The starting design was a 92-residue helical minibinder that laid its first and third helices against an archaeal dinitrogenase iron-molybdenum cofactor biosynthesis domain-containing protein. Every structure described here, and every gain, loss or lack of change, was estimated by computation rather than measured.

Target sequence: MTNKVGIPVNGSNVSGPGEGTEIHIFEVENTKYKLVESYENPAIKATSTRGIHMLKSVLSKNVNAIIVSEIGAPGVNFLKNKIKIYYANNMNENEAMEFYINSKLEEITVATHESPHHDGNTHKL

Starting design: SLEERIDRALYEALKALDERLRPAAIALLRAMNEGPGGRAEAKRYASQVKVIAEGQEFLIRQLRRRGSPYLKKARGIIQYLRNARRAQREVQ

Predicted structure:
């Protein structure tokens, strides 16, 4: 019935897993969502594998999905077959949730930080 | 250079349309969440999204045709546009 979505943020802006200062957990019920938890991103204190520390944290909250502005191959591989990853570049968290609840966010199945010459154009447009 | 000025002008126009797209897209999404009661409003915002998106798609095609380095800067704008188009096409 309800599901939960994790979002790393800087202020209110969606970030990459290792880049956000906070992690926000939203609960989704039909066409509504609400913030149910906000906490410091453990990646802040990590010296390596910062994104993986964030991803482990958000999985412990039993989320069904995450929304990120970027994610590397290690993160995509880590989440494979665990939860869905959605892409919300240049977007604040409320915008991302509006697109998410309407199923209009693109799902990530390949890393977003591949080579600048090739990675940036894996999307149609 | 002239080439850089052209590319920057195309990118700045794309960015200006992005600023207009965002409130229309959010209004569309919210209207869609109101169910049948929001249908007329959703159609109106979808029409706005459609017009703006068509302008952005033209500008993106120009940047691609030119091989412009500004395409990398436009990555987030392009992604937002794709998401907004998905919502608009569902209504229309």
């Amino acid at each position: 019935m309800t599901n939960k979505v994790g979002i790393p943020v800087n202020g209110s802006n969606v970030s990459g897993p290792g880049e956000g200062t906070e992690i926000h957990i939203f609960e989704v019920e039909n066409t509504k969502y609400k913030l149910v938890e906000s906490y410091e991103n453990p990646a802040i204190k990590a010296t390596s594998t910062r994104g993986i520390h964030m991803l482990k944290s958000v999985l412990s909250k039993n989320v069904n999905a995450i929304i990120v502005s970027e994610i590397g191959a290690p993160g995509v591989n880590f989440l494979k077959n665990k939860i869905k990853i959605y892409y919300a570049n240049n977007m604040n968290e409320n915008e991302a949730m509006e697109f998410y609840i309407n199923s209009k966010l693109e799902e990530i199945t390949v890393a977003t930080h591949e080579s600048p010459h090739h990675d940036g154009n894996t999307h149609k447009l | 250079s002239l080439e850089e000025r052209i590319d920057r002008a195309l990118y700045e126009a794309l960015k200006a349309l992005d600023e207009r797209l965002r409130p229309a897209a959010i209004a569309l999404l919210r209207a869609m969440n109101e169910g049948p009661g929001g249908r007329a409003e959703a159609k109106r915002y979808a029409s706005q999204v459609k017009v703006i998106a068509e302008g952005q798609e033209f500008l993106i095609r120009q940047l691609r045709r030119r091989g412009s380095p500004y395409l990398k800067k436009a990555r987030g704008i392009i992604q937002y546009l794709r998401n907004a188009r998905r919502a608009q096409r569902e209504v229309q």

The binder covered a target helix bearing Glu95, Glu98 and Phe99, along with the neighbouring strand and loops. From its first helix, Ile26 and Leu29 supplied nonpolar contact, flanked by salt bridges from Arg22 and Arg30. Its third helix ran past target Tyr87, Met91 and Phe99 toward Lys104 and Glu106. Each variant was made from the working design, the best so far, and compared with it.

The first variant had proline in place of binder Tyr80, which rested against target Met91, Glu95 and Phe99 and hydrogen-bonded to Glu95. It ranked worse. Proline reached only Met91, and new polar contacts elsewhere did not compensate. Losing the ring and hydroxyl probably mattered, as may proline's tendency to disrupt helices.

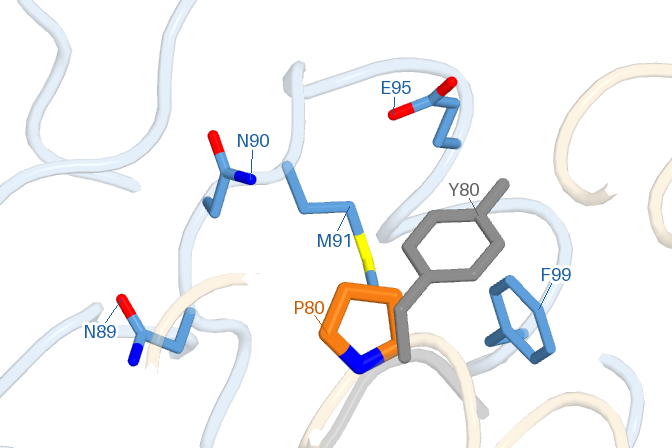
Proline in place of Tyr80 near target Met91, Glu95 and Phe99, with the old side chain gray, the new one orange and target residues blue. Throughout, dashed lines are the polar contacts of just the one model drawn; the text counts only contacts that most of the models share.

Glutamine was tried in place of binder Arg82, which only grazed target Glu106. Predicted binding was essentially unchanged. Glutamine found no lasting partner, suggesting that the arginine had contributed little in this design.

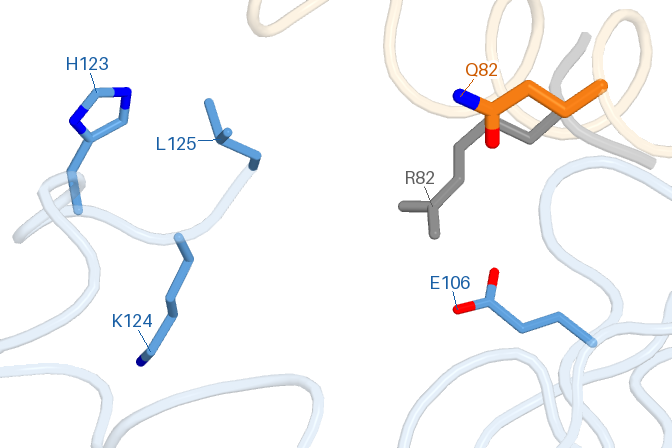
Glutamine in place of Arg82, with target Glu106, His123, Lys124 and Leu125.

Next came arginine in place of binder Gln79, which lay against target Tyr87 and hydrogen-bonded to Glu106. The edit was predicted to diminish binding. Arginine stayed against Tyr87 and hydrogen-bonded to it, but made no bond to Glu106 despite their opposite charges. The longer side chain may have fitted this site poorly.

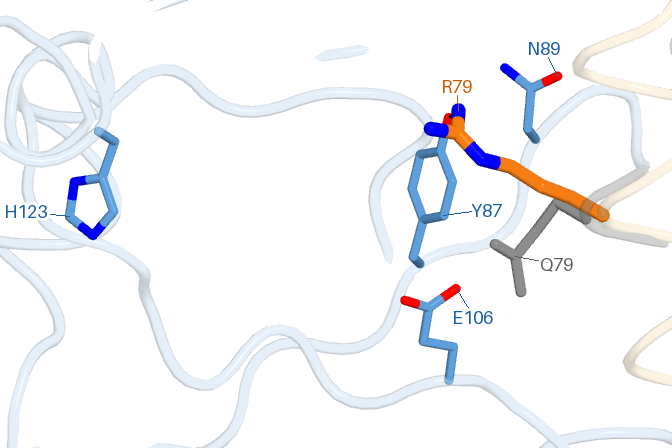
Arginine in place of Gln79, with target Tyr87, Asn89 and Glu106.

One variant combined methionine in place of binder Gly76, which skimmed target Asn89 and Asn90, with tryptophan in place of Tyr80, the partner of Met91, Glu95 and Phe99. By the model, it was less likely to bind. Both new residues contacted Asn90, and tryptophan kept the tyrosine's neighbours, but the hydrogen bond to Glu95 disappeared and the binder moved. The added bulk of either residue may have displaced it.

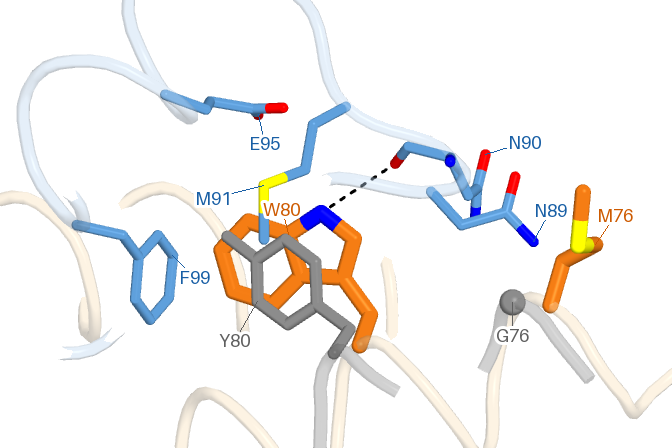
Tryptophan in place of Tyr80 and methionine in place of Gly76, with target Asn90, Met91, Glu95 and Phe99.

Glutamate in place of binder Arg30, which formed a salt bridge with target Glu98, was paired with threonine in place of Ile60, away from the interface. The variant ranked worse. Glu30 now put a negative charge beside Glu98, so repulsion was the likely cause, although an effect of Thr60 on the binder's fold could not be excluded.

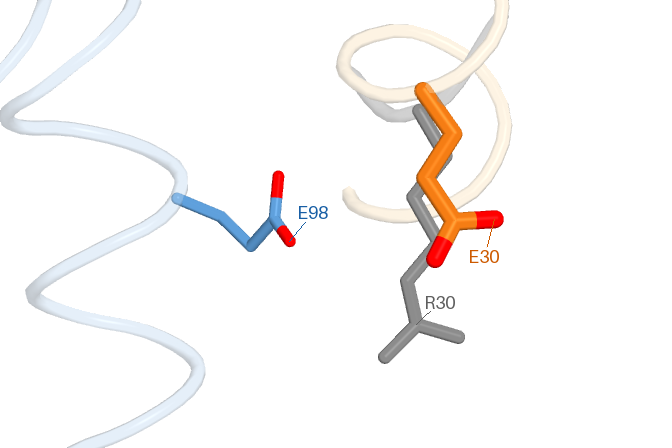
Glutamate in place of Arg30, with target Glu98.

Another variant carried tyrosine in place of binder Glu57, which had no regular target partner, and arginine in place of Tyr80, the ring against Met91, Glu95 and Phe99. Together they were predicted to diminish binding. Tyr57 stayed clear of the target. Arg80 formed a salt bridge with Glu95 and hydrogen-bonded to the Asn90 backbone, but gave up Met91 and Phe99. Charge pairing was perhaps a poor substitute for covering that nonpolar patch.

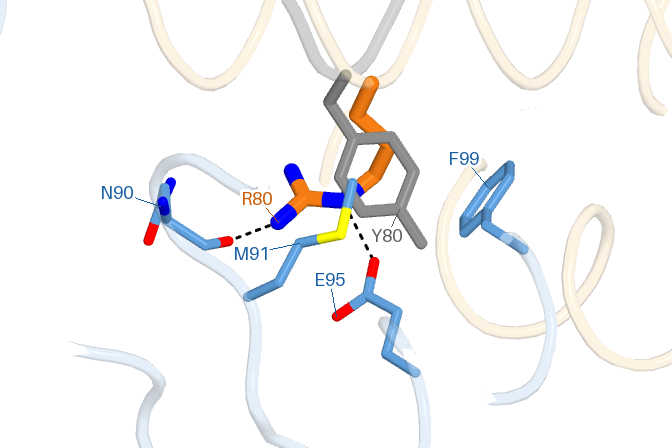
Arginine in place of Tyr80, with target Asn90, Met91, Glu95 and Phe99.

Glutamine in place of binder Arg64 altered a second-helix position outside the interface. The variant ranked about level with the working design. Glutamine was likewise out of contact, which probably explained the indifference.

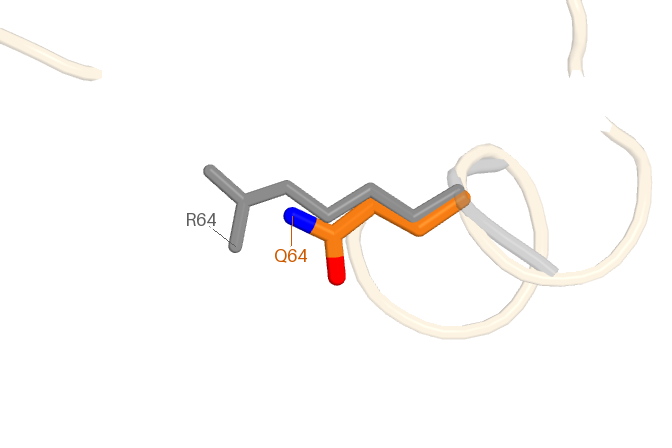
Glutamine in place of Arg64, with the old binder laid onto the new pose and no target residue near enough to draw.

Valine was then put in place of binder Ala87, which touched target Lys104. The edit was predicted to boost binding, and the variant became the working design. Valine reached Phe99 as well as Lys104, and the binder resettled: its Gly76 backbone hydrogen-bonded to target Asn90 and its Asn83 met Met91, while Arg86 lost its close fit against Lys104. Either the added nonpolar contact or the new seating could have helped.

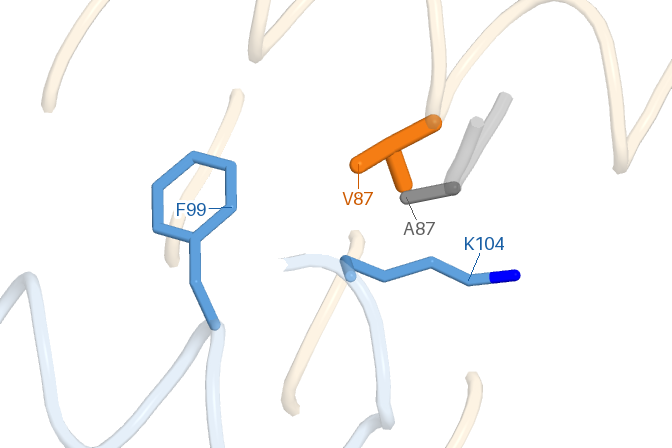
Valine in place of Ala87, with target Phe99 and Lys104.

The following variant had lysine in place of binder Arg22, which bonded to the target's Asn90 backbone and paired with Glu95, and asparagine in place of Gln79, then lying against Tyr87 and Asn89. It was more likely to bind, by the model, and both edits were carried forward. Lys22 gave up the salt bridge but hydrogen-bonded to both the backbone and side chain of Asn90, which binder Asp18 also engaged. Asn79 kept its neighbours and added a hydrogen bond to the Asn89 backbone, while binder Asn33 lost its bond to Asn102. The shorter side chains seemed to suit this polar loop, though neither edit was tested alone.

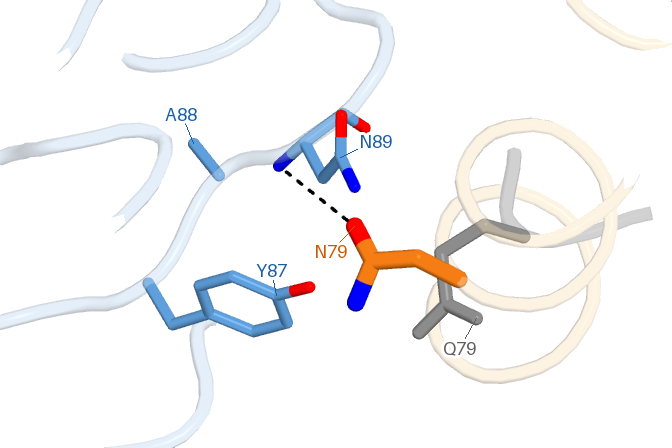
Asparagine in place of Gln79, with target Tyr87, Ala88 and Asn89.

Arginine was tried in place of binder Lys72, which by then had no consistent contact with the target. The predicted effect was neutral. Arginine found no partner either, as seemed reasonable for a charge-preserving edit off the interface.

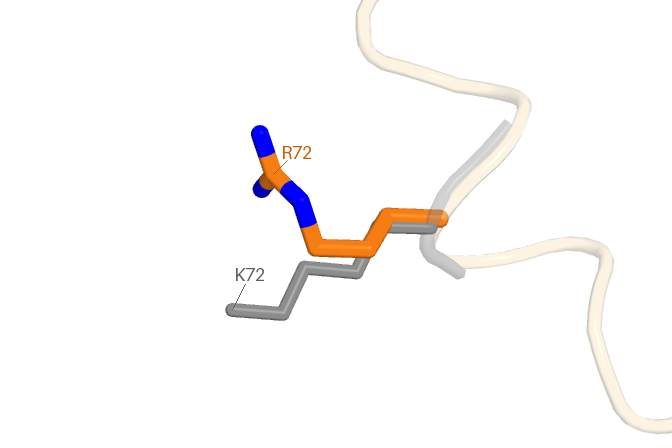
Arginine in place of Lys72, with no target residue near enough to draw.

Valine in place of binder Ala84 enlarged a residue that only brushed target Phe99. This variant ranked far worse. Valine came no more firmly against Phe99, while binder Tyr80 lost its hold on Glu95 and Asn79 traded its bond to the Asn89 backbone for one to Tyr87. The branched side chain probably crowded its surroundings, disturbing contacts a helical turn away.

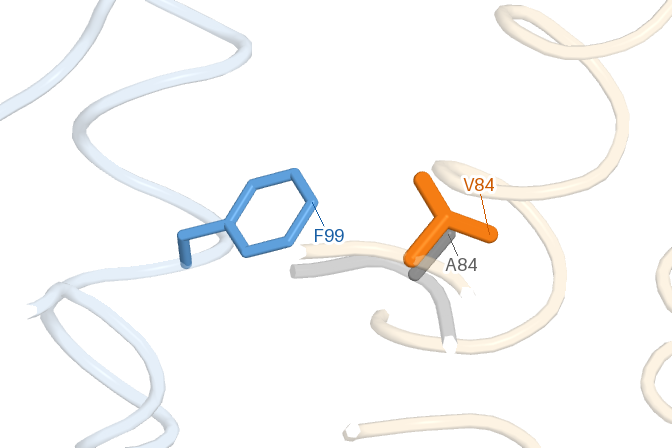
Valine in place of Ala84, with target Phe99.

Leucine in place of binder Ile26, which leaned on target Glu95 and Glu98, came with arginine in place of Ile77, at the fringe of Asn90. The pair was predicted to diminish binding. Both new residues kept much the same contacts, yet binder Tyr80 lost its hydrogen bond to Glu95, Gly76 lost its bond to Asn90, and Arg30 eased away from Glu98. The contacts did not reveal which edit was responsible.

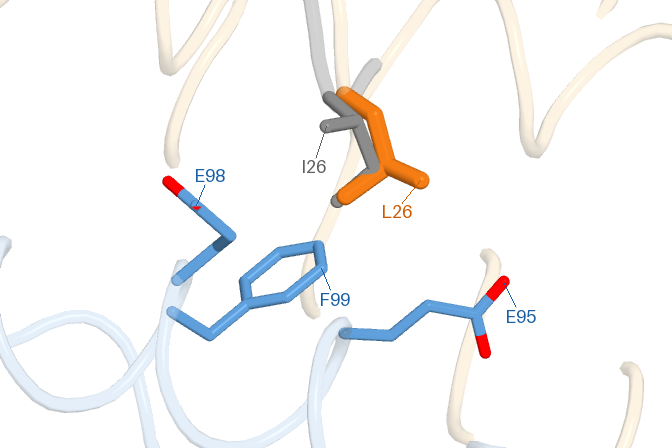
Leucine in place of Ile26, with target Glu95, Glu98 and Phe99.

Alanine was then restored in place of binder Val87, which touched target Phe99 and Lys104. The variant ranked better and became the working design. Alanine kept only Lys104, against which binder Glu90 now also nestled. Since valine had won the earlier comparison, the preference may have depended on the intervening edits at positions 22 and 79, and reaching Phe99 from here was evidently no general advantage.

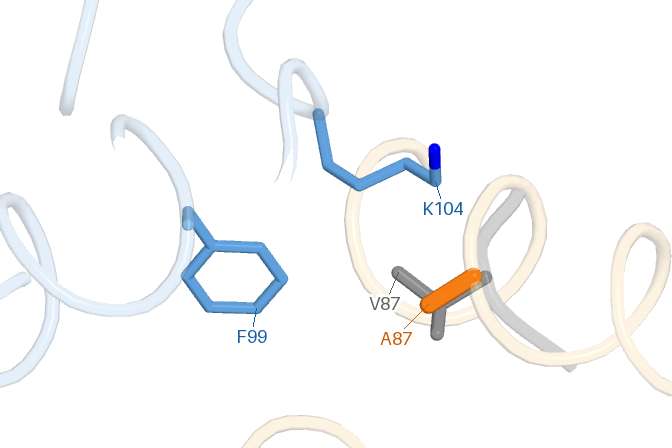
Alanine in place of Val87, with target Phe99 and Lys104.

Serine in place of binder Gly76, at the edge of target Asn89 and Asn90, was combined with glutamine in place of Tyr80, still bonded to Glu95 and lying against Met91 and Phe99. By the model, this variant was far less likely to bind. Serine met Asn89, but glutamine scarcely reached Met91, and the hydrogen bonds from Lys22 to the Asn90 side chain and from Asn79 to the Asn89 backbone were lost. Removal of the aromatic ring was a plausible cause, though serine may have contributed.

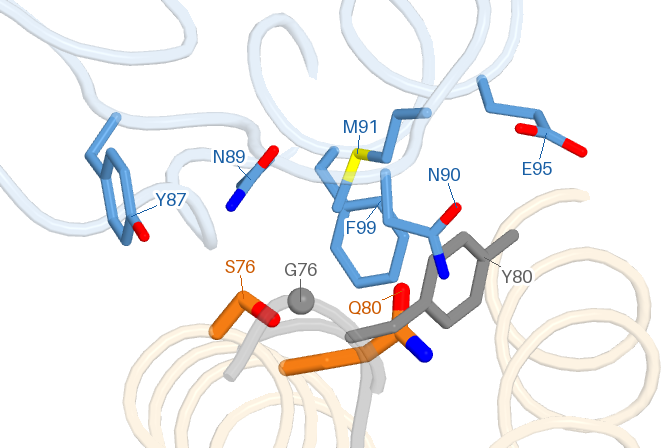
Glutamine in place of Tyr80 and serine in place of Gly76, with target Asn89, Asn90, Met91, Glu95 and Phe99.

Histidine in place of binder Leu29, which sat against target Glu98, Phe99 and Asn102, accompanied lysine in place of Glu90, the salt-bridge partner of target Lys104. The edits were predicted to diminish binding sharply. No reliable bound arrangement emerged, so new contacts could not be read. A polar ring at a nonpolar contact, or a positive charge facing Lys104, could each have been harmful.

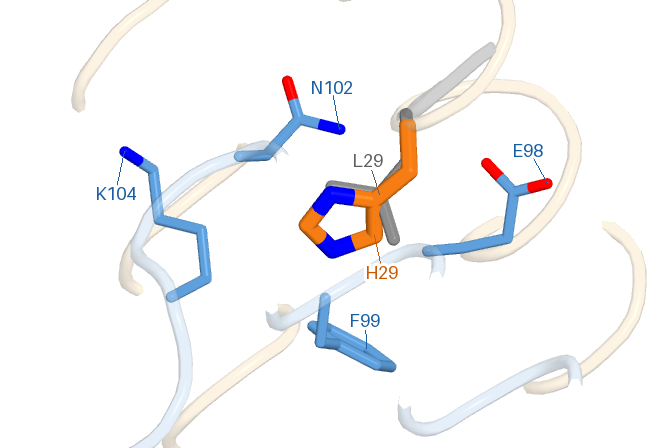
Histidine in place of Leu29, with the variant laid onto the earlier pose beside target Glu98, Phe99, Asn102 and Lys104.

Phenylalanine was tried in place of binder Asn79, which touched target Tyr87 and Asn89 and hydrogen-bonded to the latter's backbone. It ranked worse. The ring spread across Tyr87, Ala88, Asn89 and Met91 but could not form that bond, and binder Ala87 and Glu90 no longer fitted closely against Lys104. Broader contact apparently did not repay those losses.

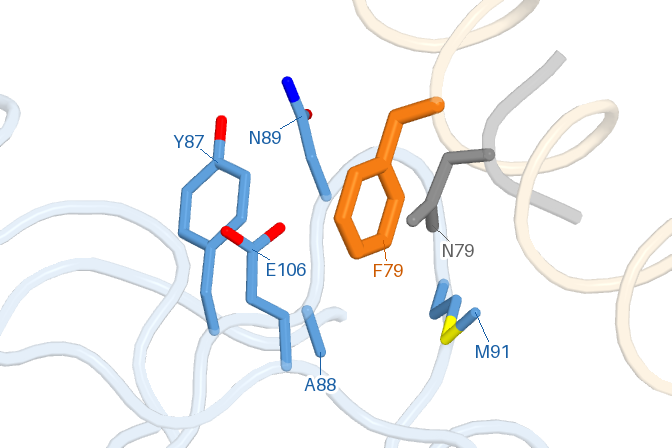
Phenylalanine in place of Asn79, with target Tyr87, Ala88, Asn89 and Met91.

The best design overall thus differed from the start only by lysine in place of Arg22 and asparagine in place of Gln79. It ranked far better than the starting design, and its interface was predicted with confidence.

Final design: SLEERIDRALYEALKALDERLKPAAIALLRAMNEGPGGRAEAKRYASQVKVIAEGQEFLIRQLRRRGSPYLKKARGIINYLRNARRAQREVQ

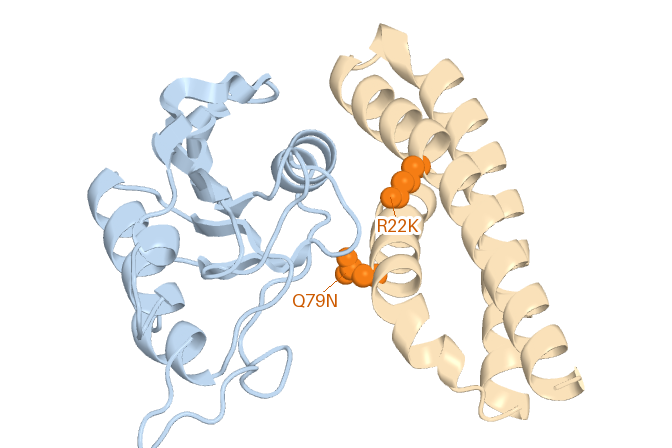
The whole final complex, with the target pale blue, the binder pale orange and the side chains that differ from the start as orange spheres.

For this target, the predictions favored a nonpolar centre bordered by well-matched polar groups. Binder Tyr80 covered target Met91 and Phe99 while hydrogen-bonding to Glu95, and every variant replacing it ranked worse. Ile26 and Leu29 lay along the target helix, although their roles were tested only in paired edits. At the target's Asn89 and Asn90, the favored combination was Lys22 with a short, hydrogen-bonding Asn79, supported by Asp18. Complementary charges completed the rim: binder Arg30 faced Glu98, Glu90 faced Lys104, and Arg82 and Arg86 faced Glu106.

The predictions also favored keeping alanine at binder position 84 and, alongside Lys22 and Asn79, at position 87. They argued against bulky residues at 79, loss of the tyrosine at 80 and, less conclusively, like charges opposite target Glu98 or Lys104. The edits tried at binder positions 64, 72 and 82 made little predicted difference.